# Nanobody mutations at an interface with secondary thiamine-phosphate synthase

The target is a bacterial secondary thiamine-phosphate synthase enzyme.

Target sequence: MTASTVDLHLFPKAGCDLIDITDQVKQAVKNNHAHQGVVHVFSPHTTTAIRINENDPGLLKDFKDNLARTIPTTADYAHNKIDPRQNARAHLASLLYGASESIPVNDGQLTLGQWQSIFFIDFDGGRSEGRHVIINIMAA

Starting nanobody, numbered sequentially: QVQLVESGGGLVQVGGSLRLSCVVSGSTFSDNQIGWYRQAPGKRREMVADILKERMYYYAGSVKGRFTISRDNAKKTSYLQMNNVKPEDTGVYYCRLVSDGEYWGQGTQVTVSS

The two are predicted to dock like this:
Amino acid sequence: MTASTVDLHLFPKAGCDLIDITDQVKQAVKNNHAHQGVVHVFSPHTTTAIRINENDPGLLKDFKDNLARTIPTTADYAHNKIDPRQNARAHLASLLYGASESIPVNDGQLTLGQWQSIFFIDFDGGRSEGRHVIINIMAA
Amino acid sequence: QVQLVESGGGLVQVGGSLRLSCVVSGSTFSDNQIGWYRQAPGKRREMVADILKERMYYYAGSVKGRFTISRDNAKKTSYLQMNNVKPEDTGVYYCRLVSDGEYWGQGTQVTVSS
């Protein structure tokens, strides 16, 4: 078993942007000749998340609407008093949804179900420096 | 006929820098995936850096922060800037284009000496 990493650098749009990175993770598995093991997909940012769900435009809209209800824009957030970006909601979303997912690899394939896509979610997008996703492949 | 021509390889000392170029002819270039792969003796060919569609970029973990991939669409050229090279960077570097098919260059040798 070996360990390798791929850095995926991308540029999400301003606001909340859900980007389907399934094909990018699949390609990283192929490029590293991974046959059996696990892929760990991690975002090293405090205002982003990695999650797995269905890529349906209606569901993605429902997610954004639910986020606004769960983490209100009108609340007074202590973090905003010290952070020039005024993005406490993005940090809270990141805390709720998590920074990583692990997907088994069997016979050279990600074991994703028919309706599962891997999403990179930027809760504070539009940064000129972009964002990073670390794809860590622990496989043979 | 699609042709990919690499240049810029050679001998470089540990800690040094080298810039590889890949000129593409006979195909569209903009919006196509273009990247660099390498093969050391006795090893499989492996991805080094890649420019994907939609402004996404791959870097192998072993080269991130040291190597930079770029492209010049007007010249149909991709560049690999190699900084702070290490002995394990030694190998033949191949340019790869993905368009209506997969195309490879002939490769350029990079040898890192101590």

All structures and binding effects described here are predicted, not measured.

## 1. R55->K/Y58->R

In the binder's CDR2, R55 rests against target F11, while Y58 contacts target V6, L8, Q24 and Q27 and hydrogen-bonds to the Q24 backbone. Predicted binding is greatly reduced relative to the starting baseline. No reliable binding geometry emerges, possibly because a charge at position 58 suits the nonpolar V6 and L8 poorly.

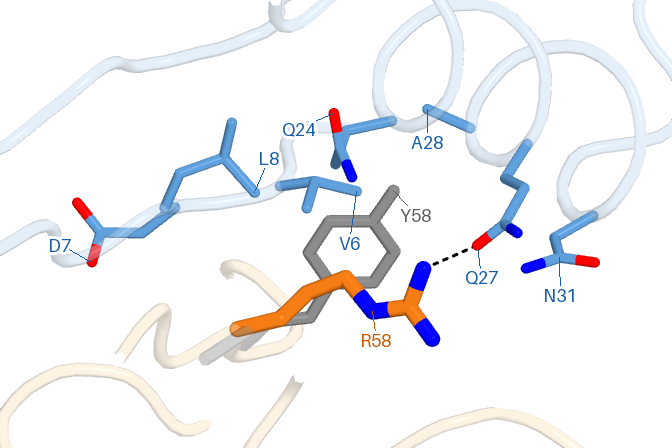
Y58->R near target V6, L8 and Q24, with the old side chain gray, the new one orange and target residues blue. In every panel, a dashed line is a polar contact in that particular model; the description keeps to bonds found in a majority of the models.

## 2. Y57->R/Y58->H

Binder Y57 pairs its backbone with target H9 and lies against F11; its neighbor Y58 covers target V6 and L8. The modelled interaction gets much weaker. The binder's placement is uncertain, but both mutations plausibly remove useful nonpolar surface.

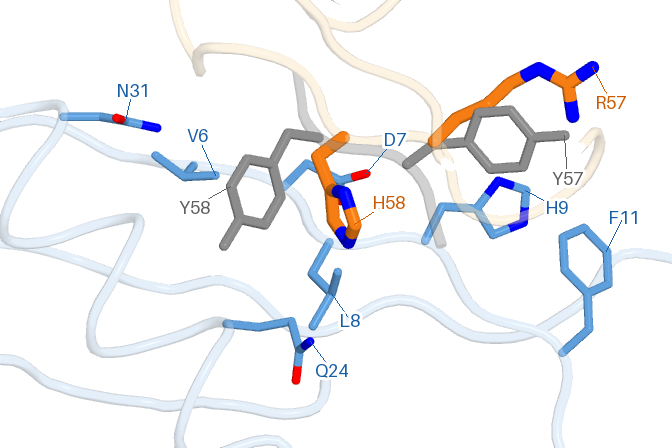
Y57->R/Y58->H overlaid on the baseline pose, near target V6, L8, H9 and F11.

## 3. Y57->V/Y58->D

This design replaces the same tyrosines, which touch target F11 and the V6/L8 patch, respectively. The pair is predicted to be strongly deleterious. No dependable complex results; burying an aspartate against hydrocarbon side chains would probably be costly.

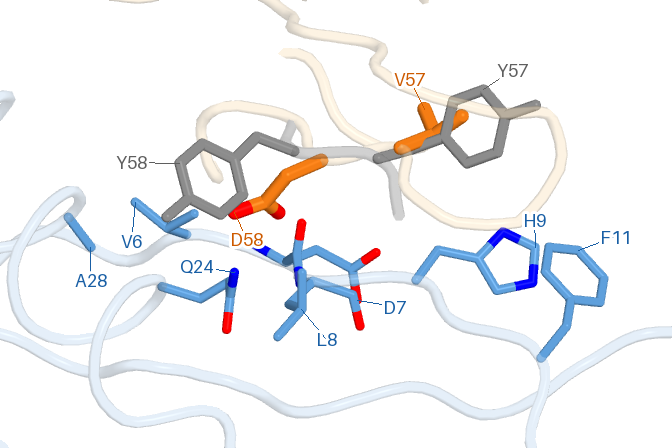
Y57->V/Y58->D superimposed on the baseline pose, with target V6, L8 and F11.

## 4. Y57->T/Y58->N

Small, neutral polar residues replace the rings that meet target F11, V6 and L8. Predicted affinity is far lower. The contacts cannot be assigned, but the result suggests that losing these rings can hurt even without adding charge.

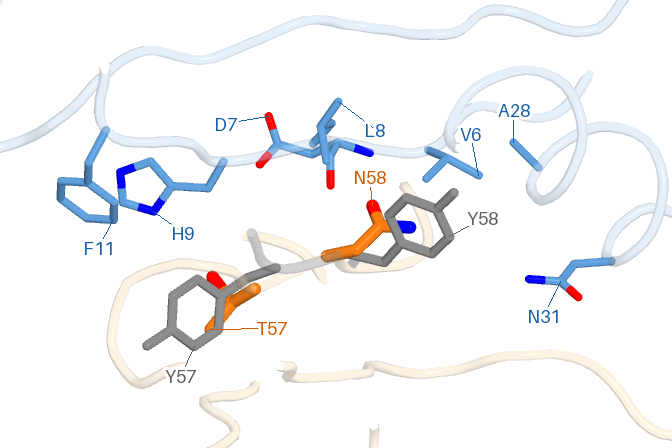
Y57->T/Y58->N placed on the baseline pose, beside target L8, H9 and F11.

## 5. M56->T/Y58->R

Binder M56 lies against target L8, L10 and Q24, sharing L8 and Q24 with binder Y58. Replacing both is computed to be highly unfavorable. The binding mode is unresolved, and a short threonine and a charged arginine may both cover the target leucines poorly.

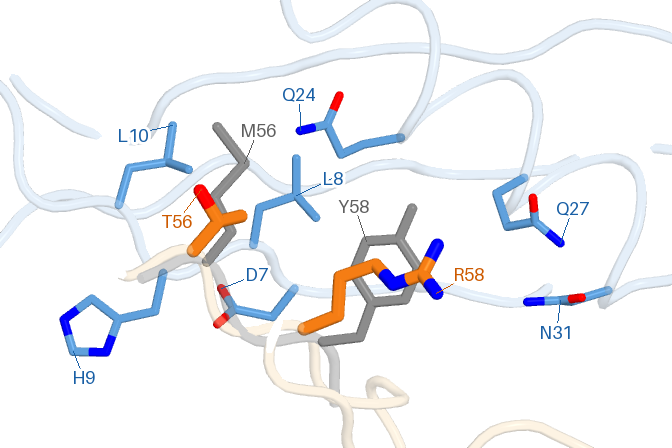
M56->T/Y58->R with target L8, L10, Q24 and Q27.

## 6. R55->N/M56->L

Binder R55 contacts target F11, and M56 reaches target L8, L10 and Q24. Predicted binding is sharply reduced, with no trustworthy geometry. Leucine preserves hydrophobicity, so its branched shape, the loss of the long arginine, or both may be responsible.

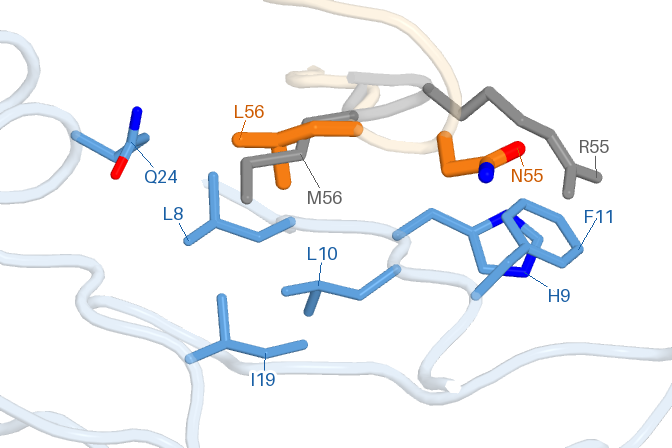
R55->N/M56->L among target L8, L10, F11 and Q24.

## 7. R55->L/Y58->R

Leucine replaces the arginine on target F11, and arginine replaces the tyrosine on target V6 and L8. The modelled interaction becomes far weaker, and the binder cannot be placed reliably. Every design containing binder R58 so far behaves this way, although none isolates it.

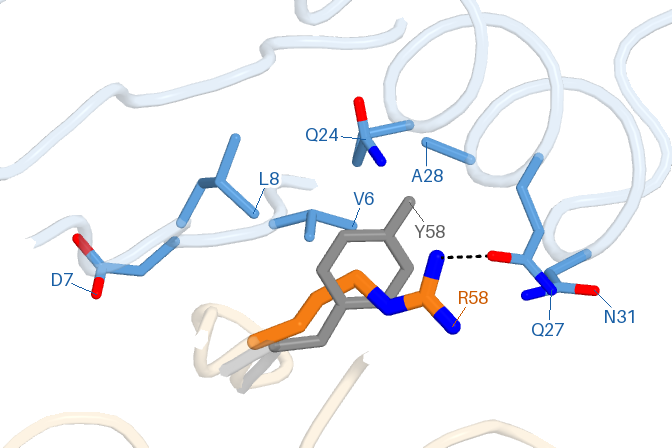
Y58->R beside target V6, L8, Q24 and Q27.

## 8. R55->L/Y57->S

Both mutated binder residues originally lean on target F11. Predicted affinity is much lower. No clear pose is available to explain this, though shortening both side chains could leave the phenyl ring uncovered.

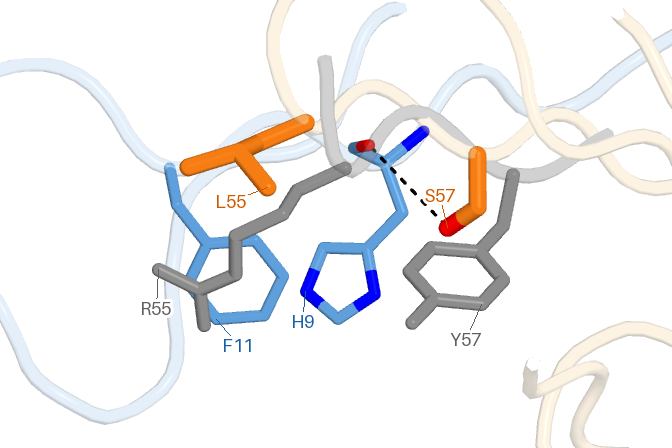
R55->L/Y57->S next to target H9 and F11.

## 9. Y57->V/Y59->S

Binder Y57 and Y59 form backbone hydrogen bonds with H9 and D7, respectively, along a target strand, and Y57 also touches target F11. The mutations are predicted to be deleterious, so the starting design remains the baseline. Both backbone pairings survive, but V57 does not reach F11. Side-chain packing therefore appears to add something beyond strand pairing, although S59 may share the cost.

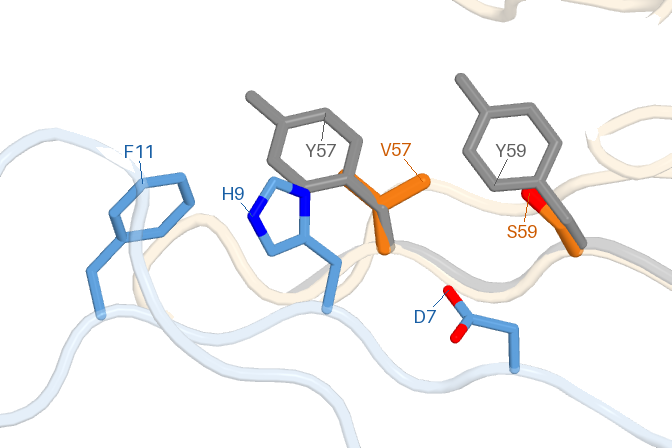
Y57->V/Y59->S along target D7, H9 and F11.

## 10. L52->P/Y58->G

In CDR2, L52 only grazes target L8 and Q24, whereas Y58 contacts target V6, L8, Q24 and Q27 and bonds to the Q24 backbone. Predicted binding is improved, and both mutations enter the baseline.

G58 makes only glancing contact with target D7 and L8. However, P52 now sits against Q24 on a target helix, and binder framework residue Y37 gains packing and a hydrogen bond with target N31. Removing the bulky ring may let the binder settle against this helix, while proline may stiffen CDR2; their contributions cannot be separated.

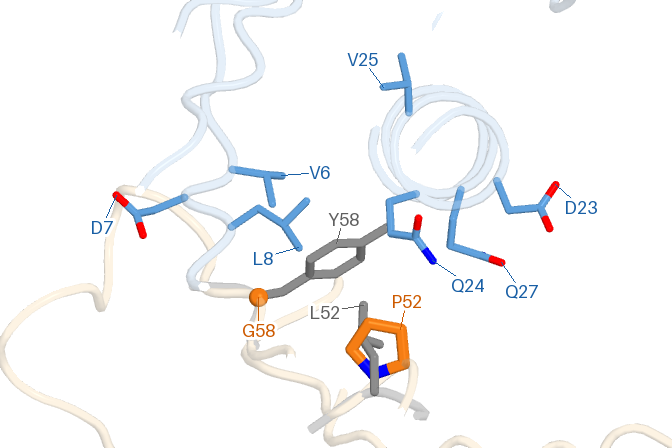
L52->P/Y58->G near target V6, L8, Q24 and Q27.

## 11. G58->Y/Y59->W

Binder G58 skims target D7 and L8, and Y59 pairs with the D7 backbone. Enlarging both is computed to be strongly unfavorable. Y58 recovers its original contacts, and W59 keeps the backbone pairing while adding contact with target H9, yet binder P52 loses its packing against target Q24. Tyrosine may compete with proline for the helix, though the tryptophan could also be costly.

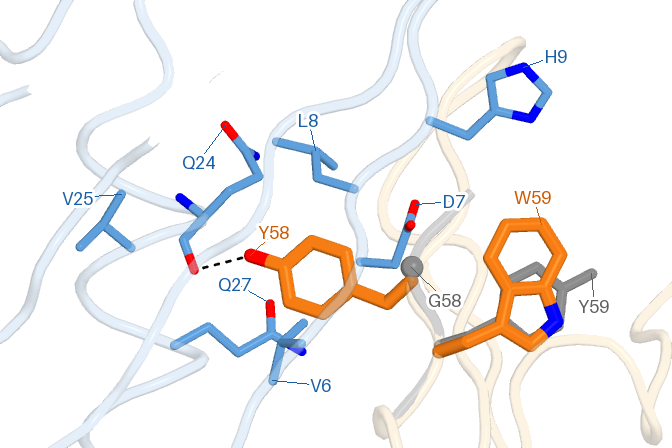
G58->Y/Y59->W with target V6, D7, H9 and Q24.

## 12. K53->H/Y57->L

In CDR2, K53 brushes target D20 and Q24, while Y57 engages target H9 and F11. Predicted affinity is lower than the baseline's. H53 has no persistent contact, and L57 retains the H9 backbone bond but loses F11. Binder R55 gains hydrogen bonding to the F11 backbone, which apparently does not make up for the lost contacts.

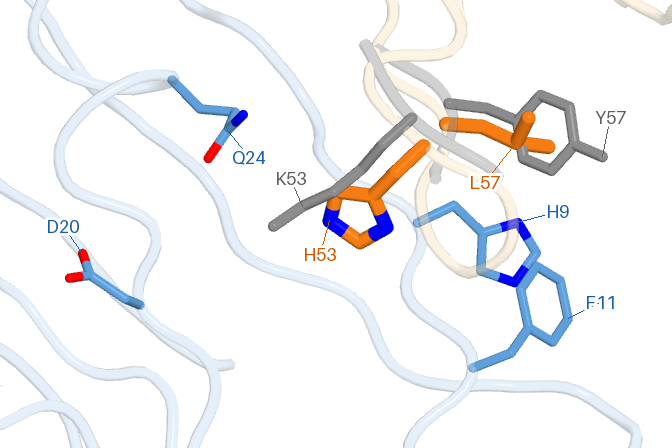
K53->H/Y57->L with target H9, F11, D20 and Q24.

## 13. P52->L/Y57->E

Binder P52 rests on target Q24, and Y57 on target F11. The modelled interaction gets substantially weaker. L52 scarcely reaches Q24, E57 keeps only its backbone bond to target H9, and binder R45 loses its backbone hydrogen bond to target H33. Loosening the packing on helix and loop together probably contributes.

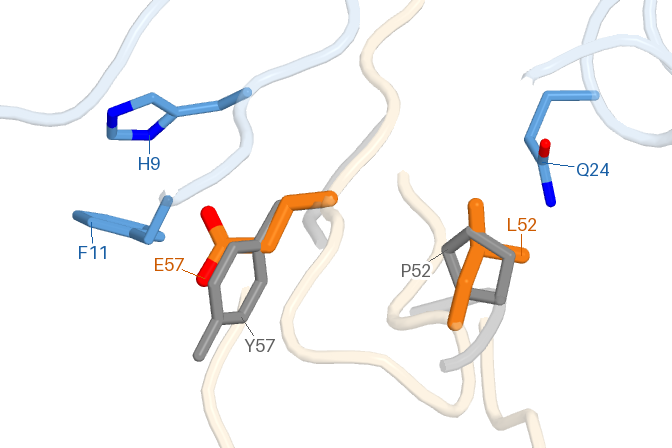
P52->L/Y57->E near target H9, F11 and Q24.

## 14. Y59->K/R96->W

Binder Y59 pairs with target D7, while R96 in CDR3 lightly touches target Q27. This combination is predicted to be severely deleterious. No credible pose emerges, and the original contacts do not explain the size of the loss.

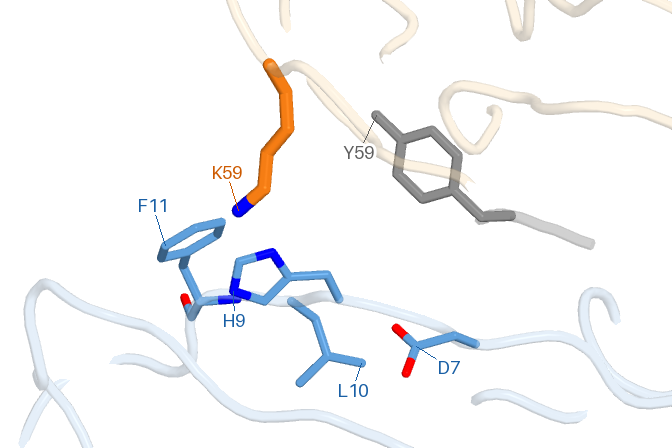
Y59->K overlaid on the baseline pose, near target D7 and H9.

## 15. G58->M/D100->G

Binder G58 has marginal contact with target D7 and L8, and D100 in CDR3 has no lasting target contact. Predicted affinity is higher, making this design the new baseline.

M58 packs against target V6 and Q24. Its flexible, nonpolar chain plausibly fills space left by glycine without the rigid bulk of tyrosine. G100 still makes no consistent contact, but an indirect effect through charge or loop shape cannot be excluded.

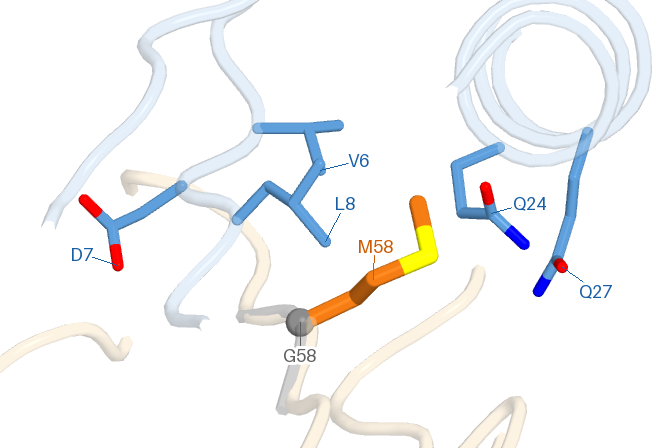
G58->M among target V6, L8 and Q24.

## 16. D50->H/R55->F

In CDR2, D50 hydrogen-bonds to target Q27, and R55 lies against target F11. Predicted binding is reduced. F55 maintains contact with F11, but H50 loses the hydrogen bond and only grazes Q27. The compact carboxylate may be the better partner for that amide, although losing the arginine could also matter.

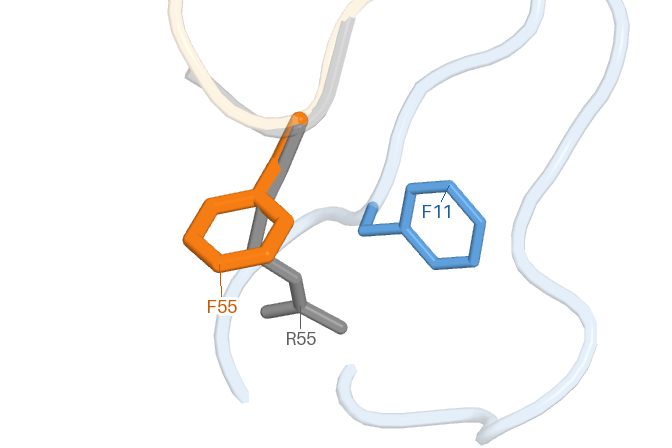
R55->F beside target F11.

## 17. D50->Q/M58->Y

Binder D50 bonds to target Q27, while M58 contacts target V6 and Q24. The change is computed to be very unfavorable, and the baseline stands. Q50 preserves the Q27 bond; Y58 contacts target V6, L8 and Q24 and hydrogen-bonds to the backbone of Q24 and A28. These contacts do not explain the decline, though it fits the suggestion from design 11 that tyrosine is too bulky alongside binder P52.

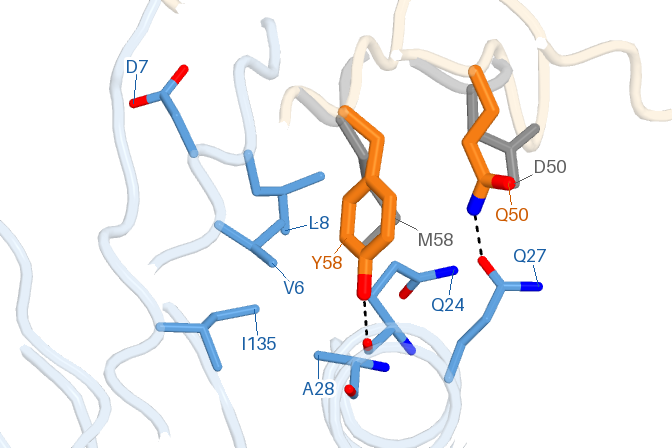
D50->Q/M58->Y near target V6, L8, Q24, Q27 and A28.

## Final design and target preferences

Design 15 is the best overall. It differs from the start by L52->P/Y58->M/D100->G, with greatly improved predicted binding and a confidently modelled interface.

Final sequence: QVQLVESGGGLVQVGGSLRLSCVVSGSTFSDNQIGWYRQAPGKRREMVADIPKERMYMYAGSVKGRFTISRDNAKKTSYLQMNNVKPEDTGVYYCRLVSGGEYWGQGTQVTVSS

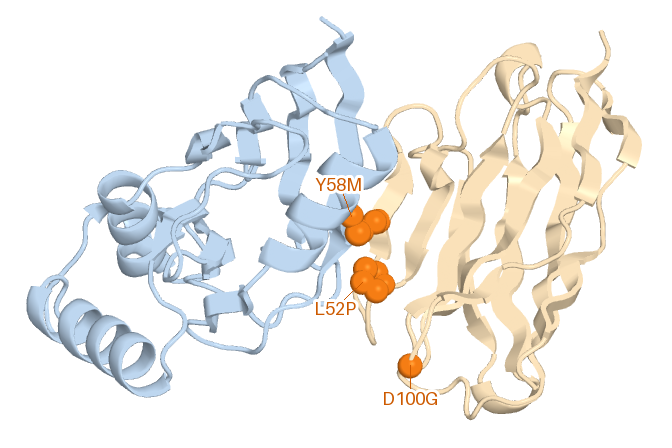
The final complex, with the target pale blue, the binder pale orange and side chains that differ from the start as orange spheres.

The predictions favor a binder that engages through CDR2 and the framework, pairing the backbones of Y57, Y59 and G61 with target H9, D7 and T5. Binder K64 adds a salt bridge to D7. Along the target helix, binder Q33 and D50 hydrogen-bond to Q27, and binder Y37 to N31. Binder M47 covers target V6 and N31, while R44 and R45 meet target H33.

Within CDR2, the favored side chains are proline at 52 against target Q24, an aromatic ring at 57 joining R55 on target F11, and flexible, nonpolar methionines at 56 and 58 over target V6, L8 and L10. The predictions also favor keeping binder D50 and Y59. They argue against charged or strongly polar residues at 58, tyrosine there once P52 is present, and nonaromatic replacements at 57. Because every design changes two residues, these single-position preferences remain inferences.